Editing an antibody Fv against a Rhodanobacter TonB-dependent receptor

The target, a TonB-dependent receptor from Rhodanobacter or possibly one domain of it: MGNVSGKTGNGFTYEGDYQPPSAGRVHWTATFRHNGDYAGMRHGCVHNLPGASATDLDDAIKVDIESTWTDAH

The starting Fv, with heavy (HC) and light (LC) chains each numbered sequentially: VH: QVQLVQSGAEVKKPGSSVKVSCKASGDNFILLDSSWVRQAPGQGLEWMGGIDLKNGDTNYAPKFQDTVTITADKSTNTVYMEMRSLRSEDTAVYYCASRLFDPEDLTMKEPWGQGTLVTVSS VL: QSALTQPASVSGSPGQSITISCTGTSSDVEDYAYISWYQQHPGKAPKLMIFDVSERPSGVSNRFSGSKSGNTASLTISGLQVEDEADYYCSSLDRAEYQWVFGGGTKLTVL

Folding the sequences together gives this model.
């Protein structure tokens, strides 16, 4: 199980985790906070990552988590 | 405030199919994902599957993998659950539950639909 | 696949506090994520009372609180009221299978 953390472009911090890759798919979950206050959680999946390095995997997961909160409309 | 409104009750014969809709309506929200949960008479809640509205990915409990298809229409904020090869033990109330982001208070919400009774009898 | 165990029933008197447990049967506690609690009155849809172990949605009374120790989550209702009589379900995301699971439900009777 991998762990990632970071900030979204619109000001949320997150702490996420992901499962080992299976059949080229990686499932993740993340908890979001804004100014320290709980905002919610998301889950998702990144596809087509067979053979990715640990660094490449962390980066792909962070991109997917962070895109969830940039589509505010 | 966002409401989930489901299609009306259905009476079906064994071997047939049913498609239940769930429309999210309201202002100023982002629909993130939706789940379908059923409840047979006098029984507990049973998760059937869900759909991620960002990319259309579906995920199903193994029991429903072969008979249930979940789809969505992003343009109308409507999610559908179709169940095929109905049997009498599929008689239940079917609920949709969605997670959505409310940009006004910066939090997620989880409204539930009112439920759709599907009765399967010969 | 992981399972969540709840007592079949719990009872209490108005004004008392009661606790409903929700215990995972998997030996790997990391299998259980985002524990939530739902209240369901007869003939009604479930209502989310607690999410992510202890977070309370707006509009939910602070008489409802949640906690977790190991693979056991707890819902506590203080100042019990007659309208709290309902069925209560816990749920979790099973990280190993990436699937949501519900506990079997607990009937709360207010005497």
């Amino acid at each position: 199980m991998g762990n990632v953390s970071g900030k979204t472009g619109n000001g949320f911090t997150y702490e996420g985790d992901y499962q080992p890759p299976s059949a080229g798919r990686v499932h993740w979950t993340a908890t979001f906070r804004h100014n320290g206050d709980y905002a919610g959680m998301r889950h998702g999946c990144v596809h087509n990552l067979p053979g990715a390095s640990a660094t490449d995997l962390d980066d792909a997961i962070k991109v997917d988590i962070e895109s969830t909160w940039t589509d505010a409309h | 405030q966002v409401q989930l409104v489901q299609s009306g009750a259905e009476v079906k014969k064994p071997g047939s199919s049913v498609k239940v809709s769930c429309k999210a309506s309201g202002d100023n929200f982002i629909l993130l994902d939706s789940s379908w949960v059923r409840q047979a008479p006098g029984q507990g809640l049973e998760w059937m599957g869900g759909i991620d509205l960002k990319n259309g990915d579906t995920n199903y409990a193994p029991k429903f993998q072969d008979t249930v298809t979940i789809t969505a229409d992003k343009s109308t904020n409507t999610v559908y659950m179709e169940m095929r090869s109905l049997r009498s033990e599929d008689t239940a109330v079917y609920y949709c539950a969605s997670r959505l982001f409310d940009p006004e208070d910066l939090t997620m919400k989880e409204p539930w639909g009112q439920g759709t009774l599907v009765t399967v009898s010969s | 696949q992981s399972a969540l165990t709840q007592p079949a029933s719990v009872s209490g008197s108005p004004g008392q506090s009661i606790t409903i447990s929700c215990t995972g049967t998997s030996s790997d506690v990391e299998d259980y994520a985002y524990i939530s609690w739902y209240q369901q009155h007869p003939g009604k849809a479930p209502k989310l009372m607690i999410f992510d172990v202890s977070e309370r949605p707006s509009g939910v009374s602070n008489r409802f609180s949640g906690s977790k120790s190991g693979n056991t989550a707890s819902l506590t209702i203080s100042g019990l009221q007659v309208e709290d009589e309902a069925d209560y379900y816990c749920s979790s995301l099973d990280r190993a299978e990436y699937q949501w699971v519900f506990g079997g439900g607990t009937k709360l009777t207010v005497l």

All structures and binding outcomes described here come from computation, not experiment.

Trial 1. HC p.Thr107Lys changes a CDR-H3 residue that only grazes Tyr38 and Ala39 on a target strand. The modelled interface improves, and the variant becomes the incumbent, the design on which further edits are made. Lysine hydrogen-bonds to the backbone of target Tyr38, probably because it has the reach that threonine lacks. HC Leu32 also gains a backbone hydrogen bond to target Arg42, while HC Met108 loses its packing against target Arg42 and Trp69.

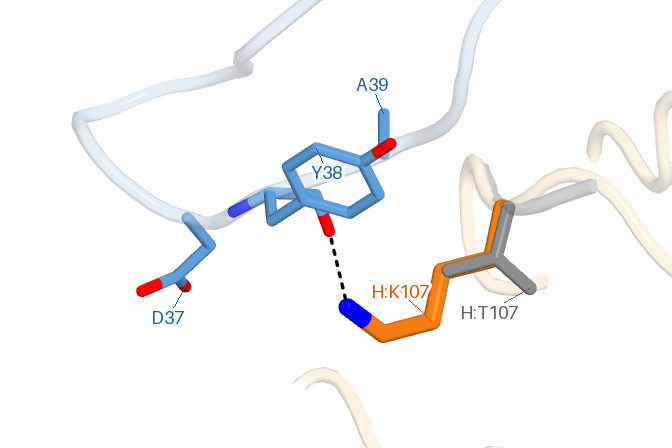
HC p.Thr107Lys, with the old side chain in gray, the new one in orange and target Asp37, Tyr38 and Ala39 in blue. Here and below, any dashes link polar atoms that lie close in one sampled model; the text counts only contacts that most of the models share.

Trial 2. HC p.Phe101Ile replaces a CDR-H3 ring that rests against target Phe12, on a strand, and Trp69, in a helix. The edit is predicted to impair binding, and phenylalanine stays. Isoleucine retains Trp69 but loses Phe12. Branching close to the backbone may leave it poorly shaped to span both aromatic residues.

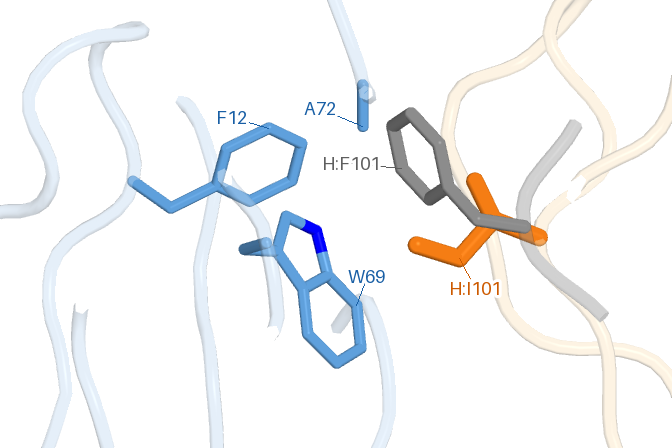
HC p.Phe101Ile near target Phe12, Trp69 and Ala72.

Trial 3. HC p.Arg99Asp reverses a charge in CDR-H3. The arginine hydrogen-bonds to target His43 and the Met41 backbone, but lies near the like charge of target Arg42. The variant ranks worse and is dropped. Aspartate makes no lasting contact with the target, and HC Leu32 loses its hydrogen bond, although HC Met108 recovers its earlier packing. Arginine's reach and hydrogen bonds apparently outweigh any repulsion.

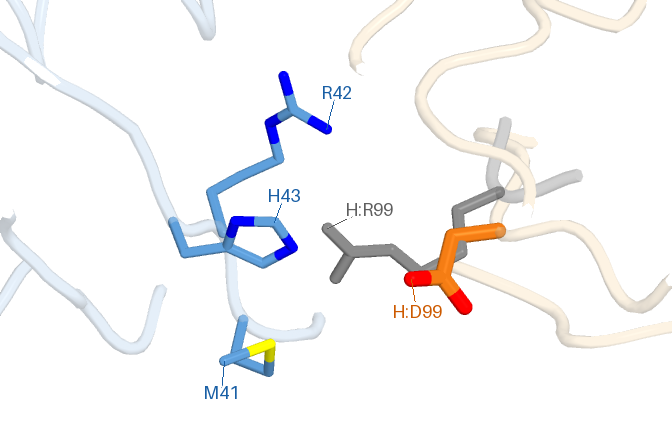
HC p.Arg99Asp beside target Met41, Arg42 and His43.

Trial 4. LC p.Trp100Ser removes a CDR-L3 indole that lies against target Met41 and His43 and hydrogen-bonds to the latter. The result is a predicted loss, so tryptophan remains. Serine has no persistent target contact and is probably too small to cover this face of the strand. Renewed packing by HC Met108 does not make up the difference.

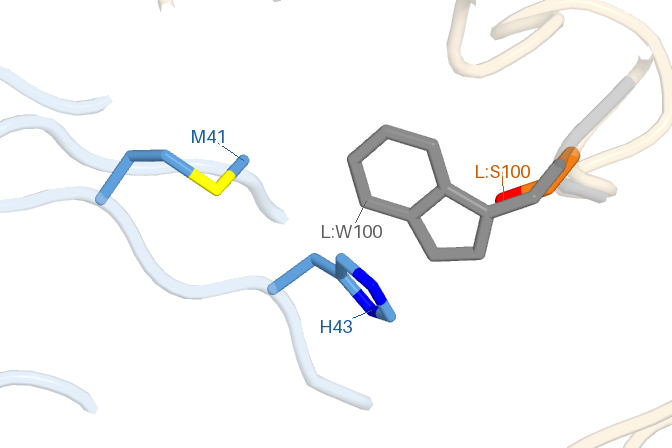
LC p.Trp100Ser with target Met41 and His43.

Trial 5. HC p.Met108Leu is combined with LC p.Tyr34Met/p.Asp52Leu/p.Tyr98Ser. HC Met108 pairs its backbone with that of target Ala39 and contacts Gly40 and Met41. LC Tyr34 covers target Thr29, Thr31 and Met41, LC Asp52 hydrogen-bonds to target Tyr38, and LC Tyr98 engages target His27, His43 and Gly44. The modelled interface deteriorates sharply, and the set is discarded. No reliable binding geometry emerges. Disturbing so many contacts together may be too much, but no single edit can be blamed.

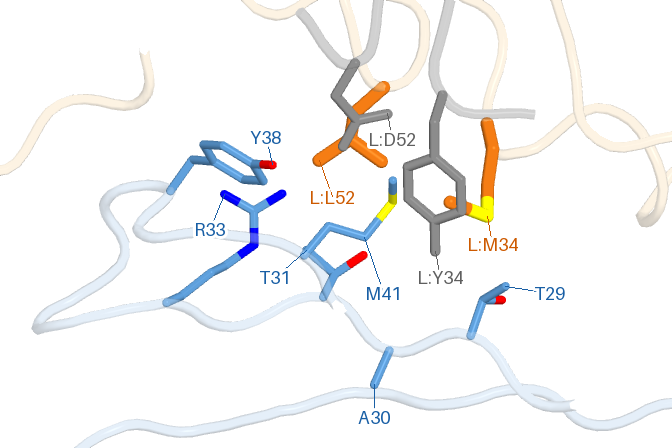
LC p.Tyr34Met/p.Asp52Leu near target Thr29, Thr31, Tyr38 and Met41.

Trial 6. HC p.Lys107Phe puts a ring in place of the lysine that bonds to the target Tyr38 backbone. This ranks worse, and lysine is kept. Phenylalanine lies against target Tyr38 and Ala39, but its side chain cannot donate a hydrogen bond, and the bond from HC Leu32 to target Arg42 also disappears. The position seems to reward a long donor over hydrophobic bulk.

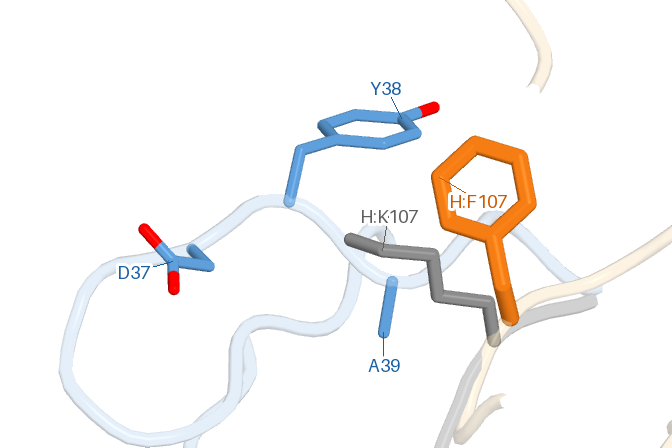
HC p.Lys107Phe alongside target Asp37, Tyr38 and Ala39.

Trial 7. HC p.Phe101Leu revisits the ring that spans target Phe12 and Trp69. Predicted binding is essentially unchanged, and the incumbent stands. Leucine keeps both contacts, and LC Tyr98 picks up target Gln19. Taken with isoleucine, this suggests that reaching both partners matters more than being aromatic.

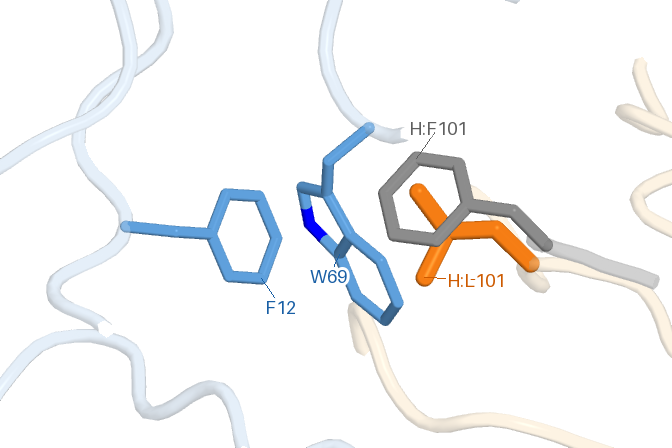
HC p.Phe101Leu with target Phe12 and Trp69.

Trial 8. LC p.Tyr98Leu changes a CDR-L3 tyrosine that leans on target His27 and His43 and hydrogen-bonds to His43 and the Gly44 backbone. The edit is predicted to improve binding and enters the incumbent. Leucine gives up the hydrogen bonds but nestles against all three residues. Elsewhere, LC Ala96 gains a backbone hydrogen bond to target His27, HC Ile30 reaches target His73, and HC Lys54 forms a salt bridge with target Asp71. The smaller side chain may let the whole Fv settle more favorably.

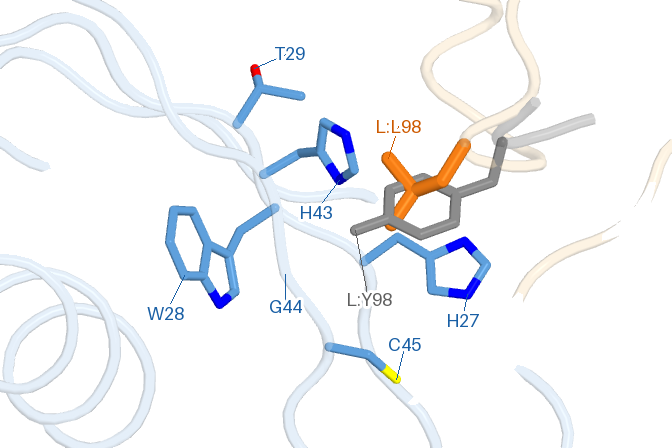
LC p.Tyr98Leu near target His27, His43 and Gly44.

Trial 9. HC p.Phe29Ile/p.Asn55Lys/p.Arg99Asp is joined by LC p.Leu98Tyr. HC Phe29 and Asn55 have no regular target partners, HC Arg99 bonds to target Met41 and His43, and LC Leu98 contacts target His27, His43 and Gly44. A large predicted loss rules the set out. HC Lys55 gains a salt bridge to target Asp64 and a hydrogen bond to the Cys45 backbone, but HC Asp99 merely brushes target Arg42, and HC Lys54 loses target Thr68 and Asp71. HC Asp99 and LC Tyr98 were each the poorer choice in single comparisons, so both plausibly contribute.

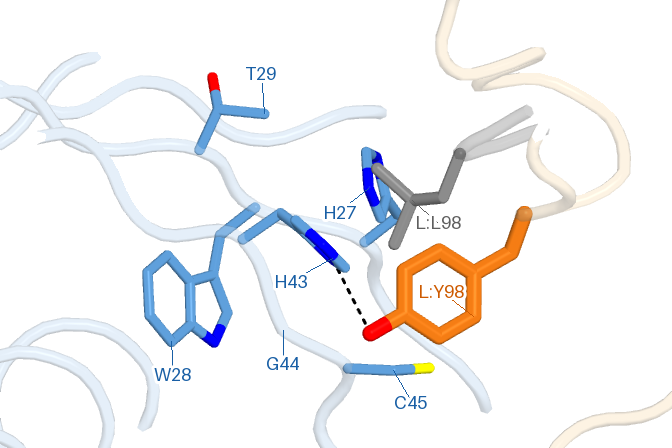
LC p.Leu98Tyr among target His27, Thr29, His43 and Gly44.

Trial 10. LC p.Tyr34Phe removes the hydroxyl from a CDR-L1 residue that hydrogen-bonds to target Thr29 and lies over Thr29, Thr31 and Met41. The variant ranks about level with the incumbent and is not adopted. Phenylalanine preserves the packing without the hydrogen bond, suggesting that the ring does most of the work.

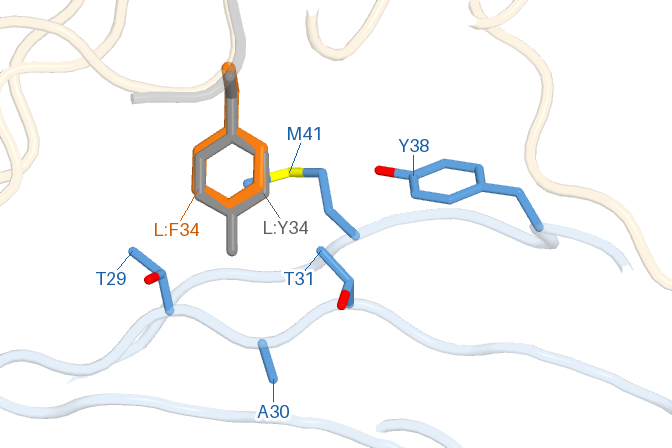
LC p.Tyr34Phe with target Thr29, Thr31 and Met41.

Trial 11. HC p.Arg99Lys/p.Phe101Trp accompanies LC p.Tyr34Ala/p.Arg95Tyr. HC Arg99 bonds to target Met41 and His43, and HC Phe101 now touches target Phe12, Trp69 and His73. LC Tyr34 covers target Thr29, Thr31 and Met41, while LC Arg95, in CDR-L3, forms a salt bridge with target Asp17. The variant ranks far worse and is rejected. The Fv shifts on the target. HC Trp101 adds target Ala39, and LC Tyr95 spreads over target Gln19 and His27 through Thr29, hydrogen-bonding to Thr29. However, the salt bridge is gone, HC Lys99 only skims target His43, and LC Ala34 retains just target Met41. The new contacts apparently cannot replace those surrendered.

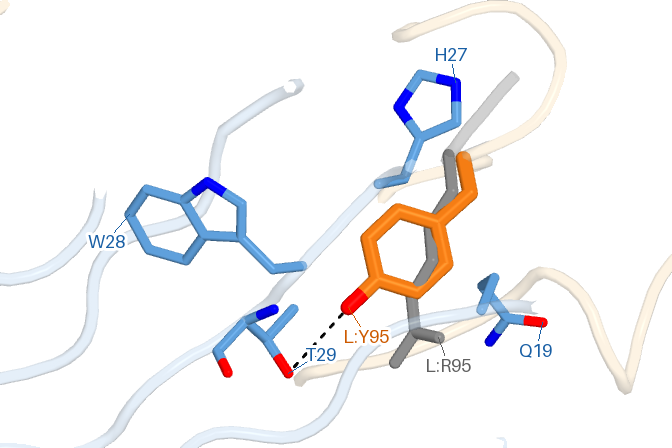
LC p.Arg95Tyr with target Gln19, His27, Trp28 and Thr29, the old binder superposed on the new pose.

Trial 12. HC p.Ile30Val/p.Phe101Trp is paired with LC p.Tyr34Asp/p.Glu97Asp. HC Ile30, in CDR-H1, contacts target Ala72 and His73, and LC Glu97 hardly reaches target His27. HC Phe101 and LC Tyr34 pack as before, against the target's aromatic pair and its Thr29, Thr31 and Met41 patch respectively. The set is predicted to impair binding severely and is abandoned. The model finds no convincing placement for the Fv. A charge in place of the ring over target Met41 is one possible cause, though it is not tested alone.

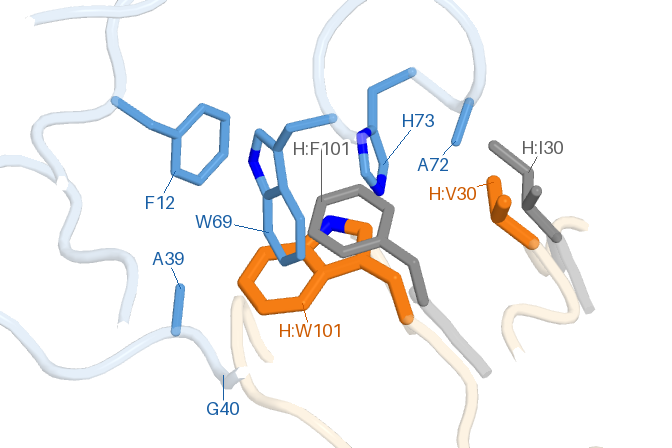
HC p.Ile30Val/p.Phe101Trp near target Phe12, Trp69, Ala72 and His73, with the variant superposed on the incumbent's pose.

Trial 13. HC p.Ile30Thr/p.Lys54Arg comes with LC p.Asp31Glu/p.Tyr34Phe. HC Ile30 touches target Ala72 and His73, and HC Lys54, in CDR-H2, contacts target Thr68 and pairs with Asp71. LC Asp31 has no fixed partner, while LC Tyr34 hydrogen-bonds to target Thr29. The outcome is a predicted gain, and all four edits pass into the incumbent. HC Arg54 lies along the target helix at Ser67 and Thr68, with a salt bridge to Asp64 and hydrogen bonds to Ser67 and the Asp64 backbone. LC Phe34 meets target Thr29, Met41 and Arg42, whereas HC Thr30 and LC Glu31 hold no contacts. HC Asp33 gains a salt bridge to target Arg42, and LC Phe51 and Asp52 reach target Met41, although LC Leu98 loses target His43 and Gly44. The benefit may lie in this overall rearrangement and cannot be assigned to one edit.

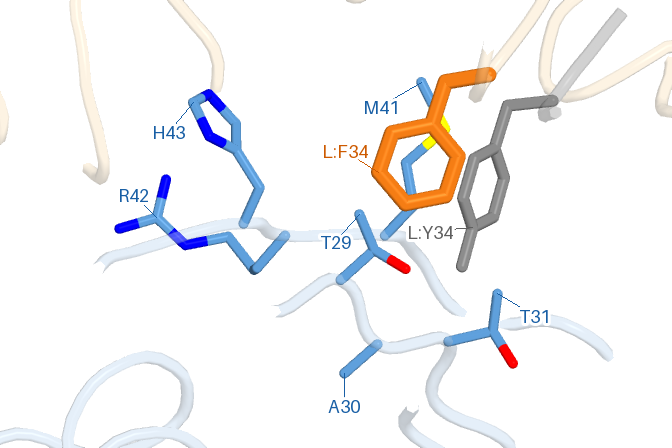
LC p.Tyr34Phe near target Thr29, Met41 and Arg42.

Trial 14. HC p.Arg54Lys reverses the edit that now contacts target Asp64, Ser67 and Thr68. Predicted binding holds roughly steady, and arginine remains. Lysine makes only glancing contact with target Ser67, so the contacts do not explain the tie. Arginine's bonds, however attractive they look, are unlikely to account for the preceding gain by themselves.

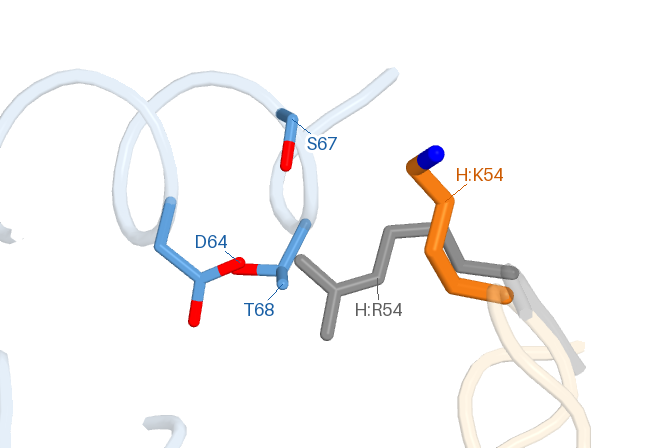
HC p.Arg54Lys beside target Asp64, Ser67 and Thr68.

Trial 15. HC p.Phe101Leu is combined with LC p.Phe51Trp/p.Glu55Ser/p.Leu93Pro. HC Phe101 spans target Phe12 and Trp69. Framework residue LC Phe51 contacts target Tyr38 and Met41, LC Glu55 in CDR-L2 flanks the same tyrosine, and LC Leu93 in CDR-L3 touches target His43. The modelled interface deteriorates greatly, leaving the incumbent in place. No dependable pose is found. Since HC Leu101 was tolerated earlier, suspicion falls on the LC edits: tryptophan might crowd the target, and proline might distort the loop.

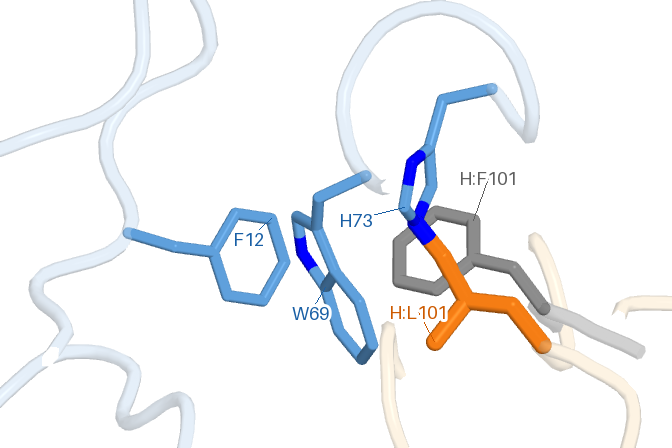
HC p.Phe101Leu near target Phe12, Trp69 and His73.

Trial 16. HC p.Thr30Ser/p.Arg54Asn is joined by LC p.Leu93Glu/p.Arg95His. HC Thr30 has no stable contact, and HC Arg54 engages the target helix around Asp64. LC Leu93 rests on target His43, while LC Arg95 pairs with target Asp17 and touches Gln19 and Thr29. The predicted loss is large, and none of the edits is kept. The complex cannot be modelled with confidence. Removing salt-bridging arginines and putting a charge at a packing position could both contribute.

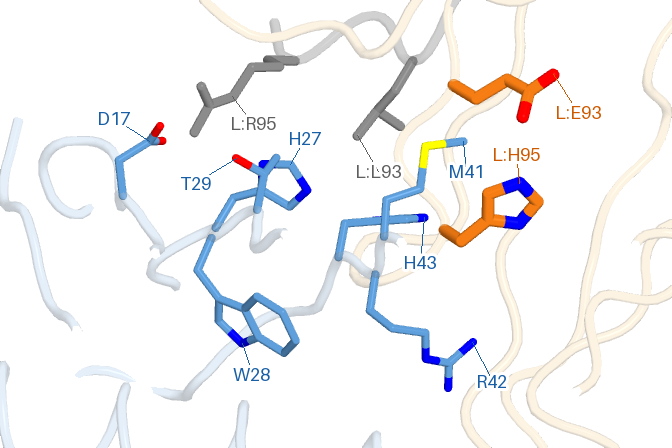
LC p.Leu93Glu/p.Arg95His near target Asp17, Thr29 and His43, with the variant overlaid on the incumbent's pose.

Trial 17. LC p.Leu93Arg changes only the leucine that lies against target His43. The variant ranks far worse, and leucine stays. Again there is no trustworthy pose, but here a single edit is responsible. A long, charged side chain probably fits this spot poorly. The failed sets containing proline or glutamate here are also consistent with a need for leucine's nonpolar shape.

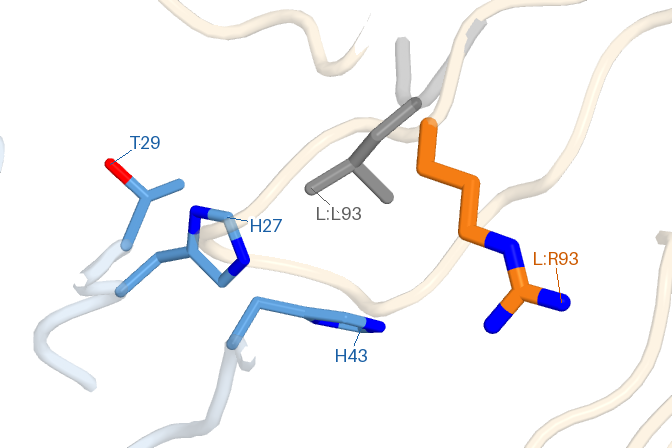
LC p.Leu93Arg with target His27, Thr29 and His43, the variant superposed on the incumbent's pose.

The best design overall is the incumbent from trial 13, carrying HC p.Ile30Thr/p.Lys54Arg/p.Thr107Lys and LC p.Asp31Glu/p.Tyr34Phe/p.Tyr98Leu. It ranks far better than the starting Fv, and its interface is predicted with moderate confidence.

Its sequence: VH: QVQLVQSGAEVKKPGSSVKVSCKASGDNFTLLDSSWVRQAPGQGLEWMGGIDLRNGDTNYAPKFQDTVTITADKSTNTVYMEMRSLRSEDTAVYYCASRLFDPEDLKMKEPWGQGTLVTVSS VL: QSALTQPASVSGSPGQSITISCTGTSSDVEEYAFISWYQQHPGKAPKLMIFDVSERPSGVSNRFSGSKSGNTASLTISGLQVEDEADYYCSSLDRAELQWVFGGGTKLTVL

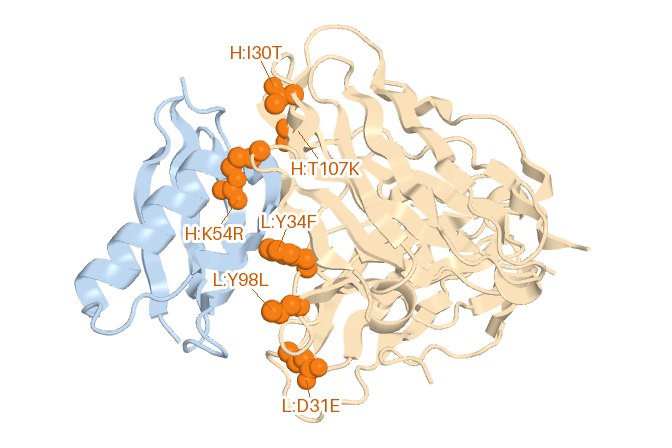
The whole final complex, with the target in pale blue, the binder in pale orange and side chains that differ from the start as orange spheres.

The predictions favor a binder that grips the target strand from Tyr38 to His43. HC Met108 pairs with its backbone, and a long donor, lysine, is preferred at HC 107. HC Asp33 and Asp52 complement target Arg42, while LC Phe51, Asp52 and Glu55 surround target Tyr38. To either side, LC Arg95 pairs with target Asp17 and HC Arg54 with target Asp64, although lysine does about as well at HC 54.

For packing, the predictions favor phenylalanine or leucine at HC 101 to span target Phe12 and Trp69, an aromatic ring at LC 34 over target Thr29 and Met41, and leucine at LC 93 and LC 98 near target His43 and His27. HC Arg99 and LC Trp100 also beat their small replacements, though neither is among the final model's main contacts.

The changes to avoid, on these predictions, are arginine at LC 93, serine at LC 100, aspartate at HC 99, isoleucine at HC 101 and phenylalanine at HC 107. Replacing several established contact residues at once is usually costly, and an extra modelled hydrogen bond or salt bridge does not guarantee better predicted binding.